# A nanobody on the strands and loops of a cupredoxin domain

The target is a cupredoxin domain-containing protein from Alphaproteobacteria, and the starting binder is a 112-residue nanobody that lies across its strands and neighbouring loops.

Target sequence: MAFGVCAAWAADTVTVSQSRRVFDPPQIDIVRGTTVRFVNDDGRLLHQVYTSSPTFSFDSGEQKPGATVEARFDKPGTFTVLCGIHPKMRLSVTVR

Starting nanobody: EVQLVESGGGLVQAGGSLRLSCVASGITVSTSILAWYRQPPGNERDWVATIHNGLNIYADSVKGRFTVSRDNAKNTLYLQMNSLEPEDTATYYCWDTDNEIWGQGTLVTVSS

This is the structural model for those sequences.
Amino acid sequence: MAFGVCAAWAADTVTVSQSRRVFDPPQIDIVRGTTVRFVNDDGRLLHQVYTSSPTFSFDSGEQKPGATVEARFDKPGTFTVLCGIHPKMRLSVTVR
Amino acid sequence: EVQLVESGGGLVQAGGSLRLSCVASGITVSTSILAWYRQPPGNERDWVATIHNGLNIYADSVKGRFTVSRDNAKNTLYLQMNSLEPEDTATYYCWDTDNEIWGQGTLVTVSS
């Protein structure tokens, strides 16, 4: 039996789309070490992803249409990911 | 009840400076995700800046000219605006992200 277990430790990637002033899906449940890939799937709108918490913060800056930003979530907890450009646009990320 | 009250707007010449205040009640500014937006005449509200904990982020159009800050003892959010230009003319609003509450706005007019 090969030690394919080492390959199983590669970080998972979950994709979240940004379009029409929403994150899709609007909530995700992931394990520590997961990379979330944010894709601006709008044809015209700028977007942004940021989160701010005591244990984890990041800011993508402005995302042009078609741009991709990745963030790895290494800390357990619930994080609200936001778009500053669109004030009601939010994603809930639960990290186990 | 959450309330946000902006003040400090007025008429200023291009190149000038102005500081806006947003006094909050019903929330604690030090732990809230708070932001400034502005609405130019006849346009939609545009994002200006957000502050939460140690995160201060800005729209590209104001980086280097505007600074968001807070005074936790006064439960007040500030926007320091330097090197003002006529394009900065707008009604400026304070926004509480979690409660989704706007202030009433304060008008800033920048003359050329």

All structures and binding effects described here come from prediction, with nothing tested at the bench. Numbering is sequential along each chain and follows no antibody scheme.

The nanobody's CDR2 meets the target's strand residues Tyr50, Ser52 and Asp59, while CDR3 reaches Leu82, Pro87, Lys88 and Arg90. Framework residues Tyr37, Trp47 and Trp102 gather around the target loop running from Gly84 to Pro87. Substitutions are always in the nanobody, and each design is built on the current lead, initially this starting sequence.

## CDR2 and the face around target Tyr50

The first design combines Leu55 to Asn in CDR2 with Thr97 to Ala and Glu100 to Gly in CDR3, and predicted affinity falls sharply. In the lead, Leu55 rests on target Tyr50 and Ser52, Thr97 on Leu82, and Glu100 forms a salt bridge with Arg90. The variant has no reliable pose, perhaps because it gives up packing and charge pairing together.

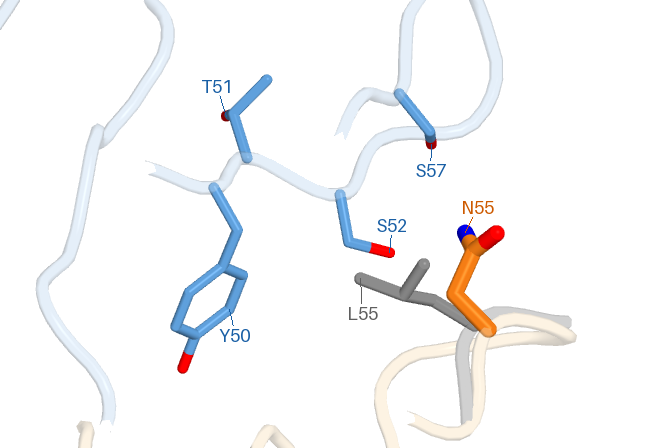
Leu55 to Asn, laid onto the earlier pose near target Tyr50 and Ser52, with the old side chain gray, the new one orange and target residues blue. Dashes in these pictures mark polar contacts in a single prediction; the text follows the consensus of the predictions, so the two can differ.

Thr50 to Ala, alone in CDR2, gives a poorer predicted binder. The threonine lies against the ring of target Tyr50, and without it the model cannot settle on a placement. In this setting, alanine may leave the ring too little cover.

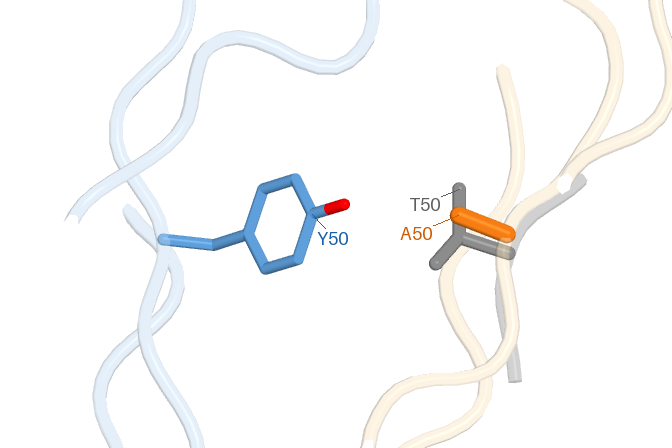
Thr50 to Ala beside target Tyr50.

With His52 to Asn, Leu55 to Lys and Asp98 to Asn, the nanobody is much less likely to bind, by the model. His52 hydrogen-bonds to target Ser52, Leu55 covers Tyr50, and Asp98 in CDR3 pairs with Arg90. No dependable pose emerges, so the damage cannot be apportioned.

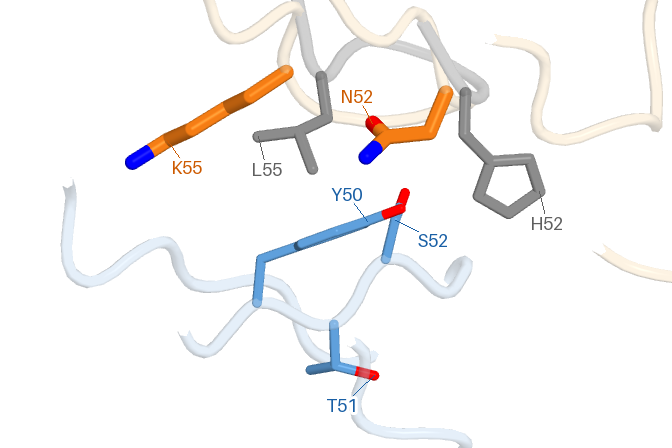
His52 to Asn and Leu55 to Lys, laid onto the earlier pose by target Tyr50 and Ser52.

Leu55 to Ile with Ile57 to Val, both in CDR2, is predicted to be harmful. Both positions lose their contact with target Tyr50: Ile55 lies along Ser52, Ser53 and Pro54, and Val57 keeps only Asp59. Nanobody Thr50 gains a hydrogen bond to the tyrosine, but Trp47 leaves target Ile85. Shape seems to matter here as well as hydrophobicity.

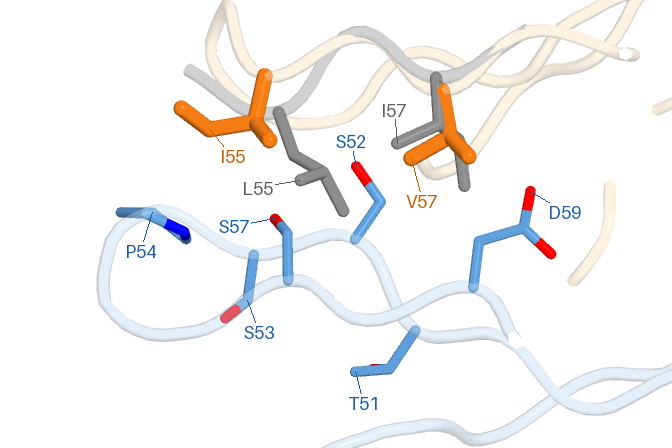
Leu55 to Ile and Ile57 to Val near target Ser52, Pro54 and Asp59, with the old binder laid onto the new pose.

Predicted affinity rises with Gly54 to Thr, Ile57 to Thr and Asp98 to Asn, and this design becomes the current lead. Ile57 only packed against target Tyr50 and Asp59, whereas Thr57 hydrogen-bonds to Gln48 and Asp59. Thr54 grazes target Ser52, and Asn98 gives up the salt bridge to Arg90. A hydroxyl between polar partners is a plausible source of the gain, though none of these substitutions is isolated.

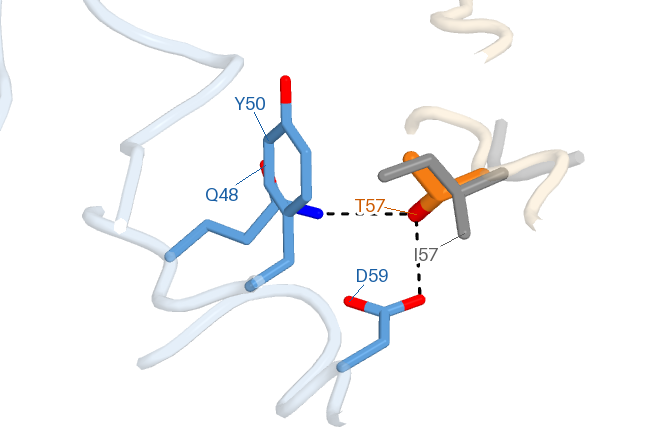
Ile57 to Thr among target Gln48, Tyr50 and Asp59.

## CDR3 at target Leu82 and Arg90, alongside CDR2

Leu55 to Arg with Asn98 to Ser makes a far poorer predicted binder. Leu55 now lies across target Tyr50, Ser52 and Asp59, while Asn98 only brushes Arg90. Arginine could in principle pair with the aspartate, but the model finds no convincing complex. Losing the leucine's compact nonpolar surface is a likely cause.

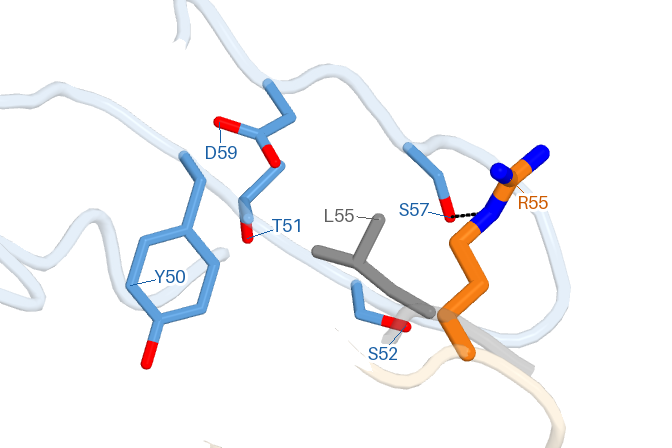
Leu55 to Arg near target Tyr50, Ser52 and Asp59.

The next design carries Asn53 to Leu in CDR2, plus Trp95 to Lys and Thr97 to Ser in CDR3, and predicted affinity drops steeply. Asn53 bonded to the backbone of target Ser52, Trp95 lay on Pro87 and Lys88, and Thr97 touched Leu82. The pose becomes uncertain. Lysine discards a broad aromatic surface and would bring positive charge near Lys88, which may contribute.

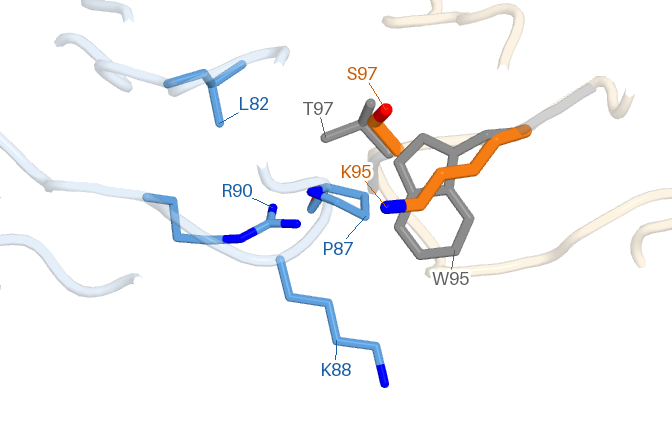
Thr97 to Ser and Trp95 to Lys, laid onto the earlier pose by target Leu82, Pro87, Lys88 and Arg90.

Ala59 to Tyr, at the end of CDR2, together with Thr97 to Leu is predicted to be very harmful. Ala59 sits just within reach of target Glu62, and Thr97 fits against Leu82 while its backbone bonds to Arg90. Both replacements add bulk, so crowding is possible, but there is no trustworthy pose to confirm it.

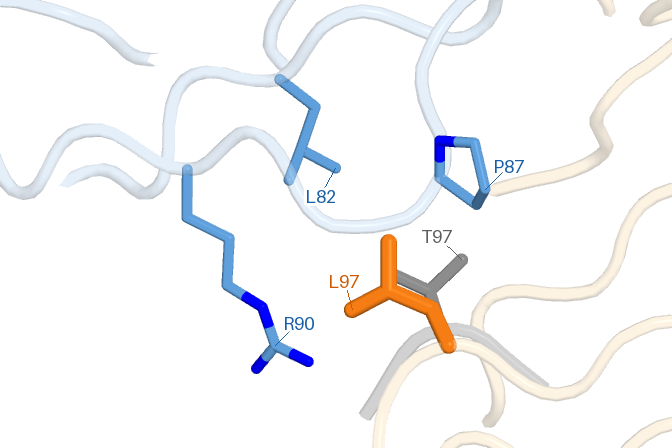
Thr97 to Leu beside target Leu82, Pro87 and Arg90.

His52 to Asp with Thr97 to Val leaves the nanobody less likely to bind, by the model. Valine, shaped much like threonine, preserves the contacts with target Leu82 and Arg90. Asp52 keeps its main-chain bond to target Ser52 but lacks the histidine's side-chain bond to that residue's backbone. Nanobody Glu100 also loses its salt bridge to Arg90, although Asn98 gains a hydrogen bond there.

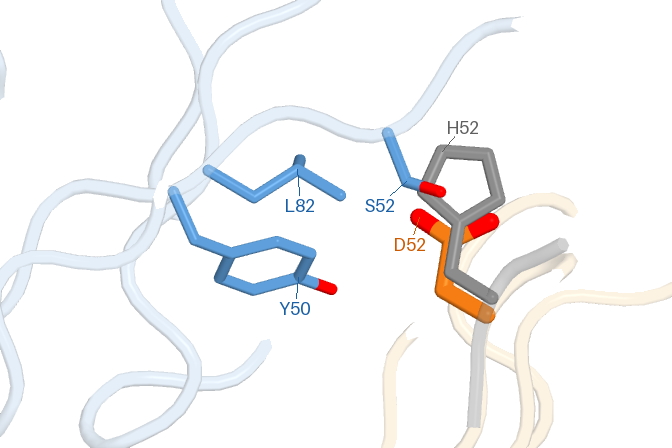
His52 to Asp near target Tyr50, Ser52 and Leu82.

Pairing Thr57 to Ile with Thr97 to Leu brings a large fall in predicted affinity. Ile57 packs on target Tyr50 and Asp59 but cannot make the hydroxyl's bonds to Gln48 and Asp59. Leu97 keeps the threonine's contacts and also leans on Arg90, while Trp95 comes off Lys88. The added nonpolar surface apparently does not repay these losses.

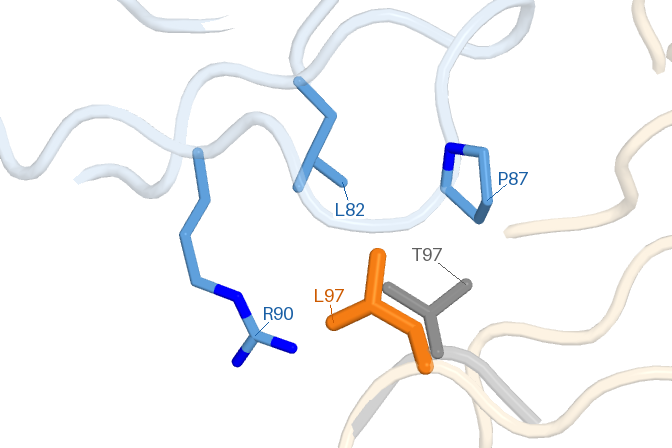
Thr97 to Leu against target Leu82, Pro87 and Arg90.

## The patch at target Gln48, Tyr50 and Asp59

Thr50 to Ala, tried alone on the current lead, is predicted to be helpful and is carried forward. The alanine makes only glancing contact with target Tyr50, and nanobody Thr57 now packs against that ring. The same substitution hurt the starting design, which had Ile57, so its effect depends on the background. The smaller side chain may let Thr57 settle closer.

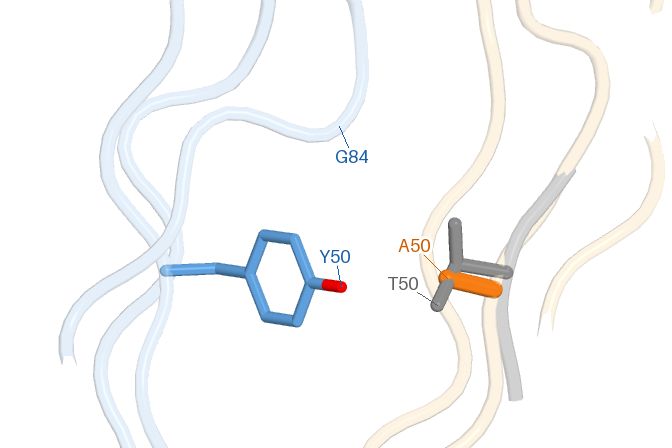
Thr50 to Ala near target Tyr50 and Gly84.

A much poorer predicted binder results from Leu55 to Ile, Thr57 to Ile and Asn99 to His. Asn99, in CDR3, has no stable target contact, whereas Leu55 and Thr57 both touch target Tyr50 and Asp59. The model cannot place the variant with confidence, and suspicion falls mainly on the CDR2 changes.

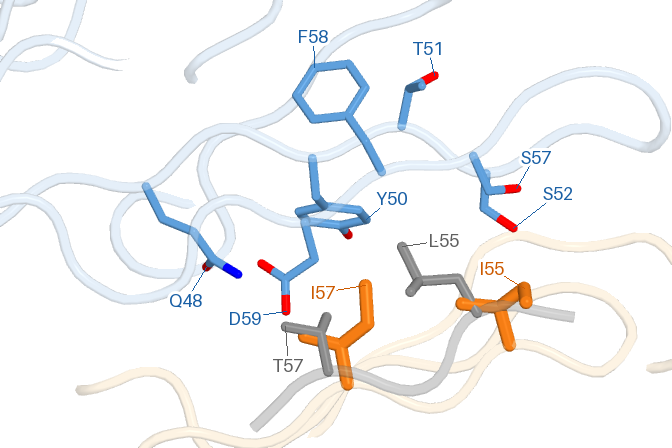
Leu55 to Ile and Thr57 to Ile near target Gln48, Tyr50, Ser52 and Asp59.

Ser32 to Thr in CDR1, with Thr57 to Ile and Thr97 to Asp, also sends predicted affinity far down. Ser32 makes no lasting contact with the target. Ile57 again removes the hydroxyl serving target Gln48 and Asp59, and Asp97 would set a charge against nonpolar Leu82. Either could matter, as the pose is unresolved.

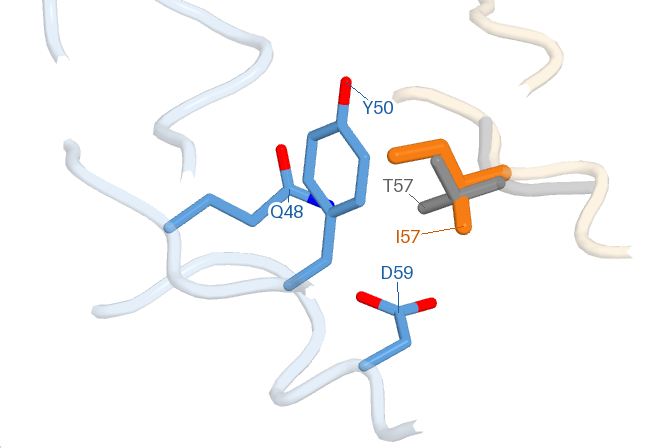
Thr57 to Ile beside target Gln48, Tyr50 and Asp59.

## CDR1 and CDR2 near target Thr80 and Leu82

Ile33 to Asn in CDR1, combined with Asn98 to Ser, is predicted to be strongly harmful. Ile33 packs against target Leu82, and the asparagine loses that contact. Ser98 skims Arg90 much as Asn98 did, while Glu100 leaves Lys88. The lost hydrophobic contact is the most evident explanation.

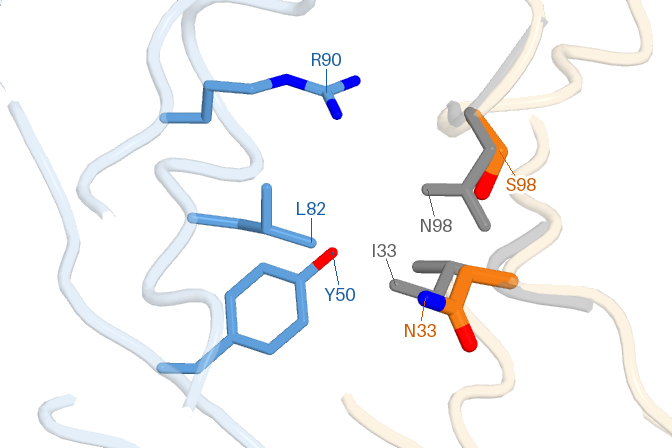
Ile33 to Asn and Asn98 to Ser near target Tyr50, Leu82 and Arg90.

Ala50 to Ser with His52 to Gln yields a better predicted binder, which becomes the current lead. Ser50 restores packing on target Tyr50. Gln52 retains the histidine's bonds to target Ser52, lies along Tyr50 and Thr51, and adds a hydrogen bond to the backbone of Thr80. Nanobody Ile33 also gains contact with Thr80, and Asn53 bonds to target Ser52 and Ser53. Glutamine's flexible reach probably helps, though the serine may share the credit.

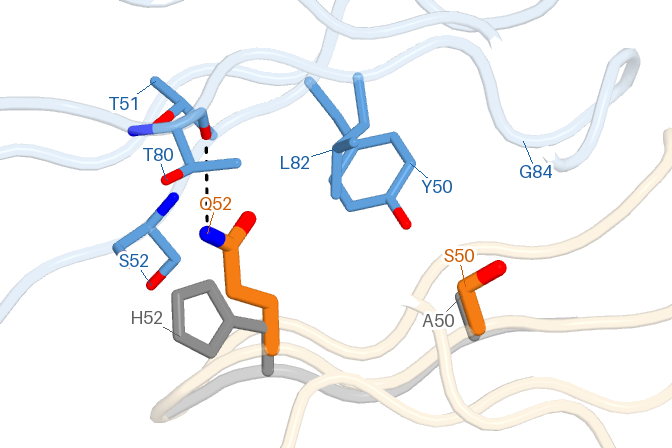
His52 to Gln and Ala50 to Ser among target Tyr50, Thr51, Ser52 and Thr80.

With Ile33 to Val, Thr57 to Ile and Asn98 to Asp, binding is far less likely, by the model. Asp98 turns a hydrogen bond with target Arg90 into a salt bridge. However, the shorter Val33 loses Thr80 and scarcely reaches Leu82, Ile57 forfeits the bonds to Gln48 and Asp59, and Gln52 lets go of the Thr80 backbone. The charge pair does not appear to compensate.

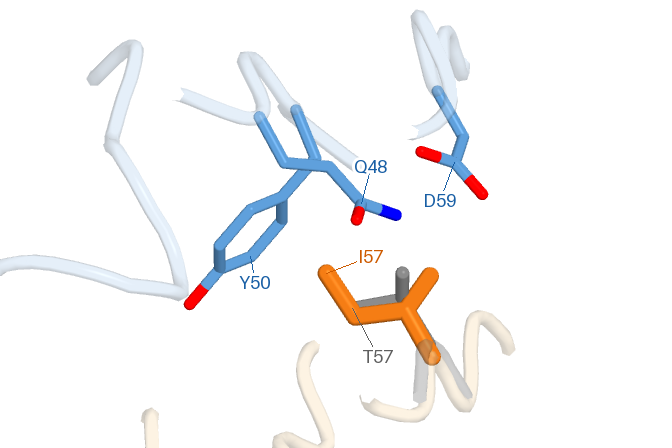
Thr57 to Ile against target Gln48, Tyr50 and Asp59.

Gln52 to Ser, on its own, causes predicted affinity to plunge, and the model loses confidence in the pose. Serine is probably too short to span from target Ser52 to the Thr80 backbone or to cover Tyr50 and Thr51. This single change shows how much the lead depends on its glutamine.

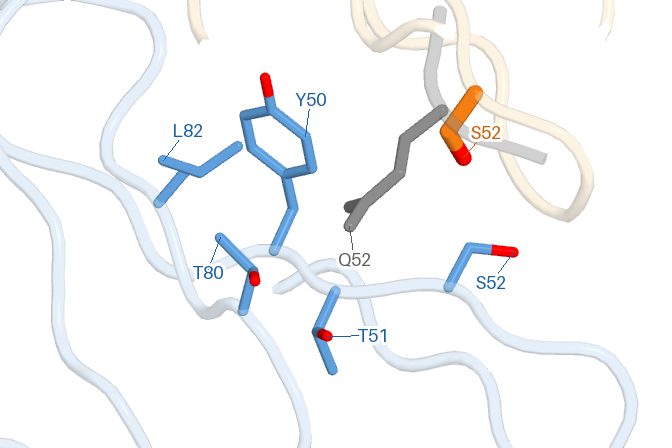
Gln52 to Ser, laid onto the earlier pose by target Tyr50, Ser52 and Thr80.

## The whole interface

The best design overall carries Thr50 to Ser, His52 to Gln, Gly54 to Thr, Ile57 to Thr and Asp98 to Asn. It is a far better predicted binder than the start, with a confidently modelled interface.

Final nanobody: EVQLVESGGGLVQAGGSLRLSCVASGITVSTSILAWYRQPPGNERDWVASIQNTLNTYADSVKGRFTVSRDNAKNTLYLQMNSLEPEDTATYYCWDTNNEIWGQGTLVTVSS

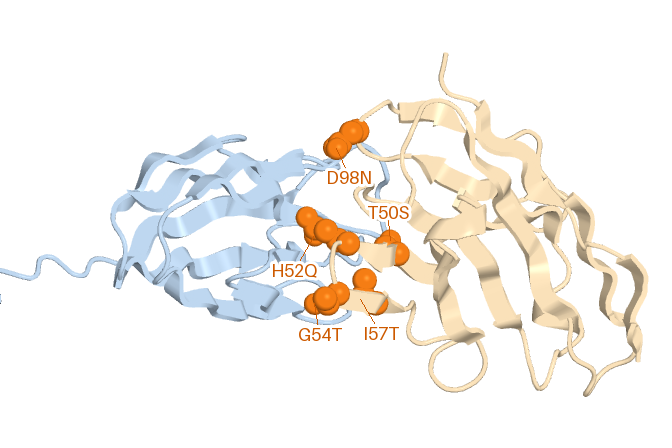
The final complex, with the target pale blue, the nanobody pale orange and side chains that differ from the start as orange spheres.

The predictions favor a CDR2 that combines hydrogen bonding with close packing around target Tyr50. That means a long, neutral amide at nanobody position 52 to reach target Ser52 and Thr80, leucine at 55 over the tyrosine, and threonine at 57 to bond with Gln48 and Asp59. With Thr57 present, a small residue suits position 50.

Target Leu82 is best served by the nanobody's Ile33 and Thr97, and the loop from Gly84 to Lys88 by its aromatic Tyr37, Trp47, Trp95 and Trp102, although the framework positions were never varied. A salt bridge to target Arg90 appears dispensable, since neutral Asn98 serves in the best design.

The predictions argue against shortening Gln52, shrinking Ile33, returning Thr57 to isoleucine, or replacing Leu55 or Thr97. Only the first of these was tested alone, so the others are inferences from combined substitutions.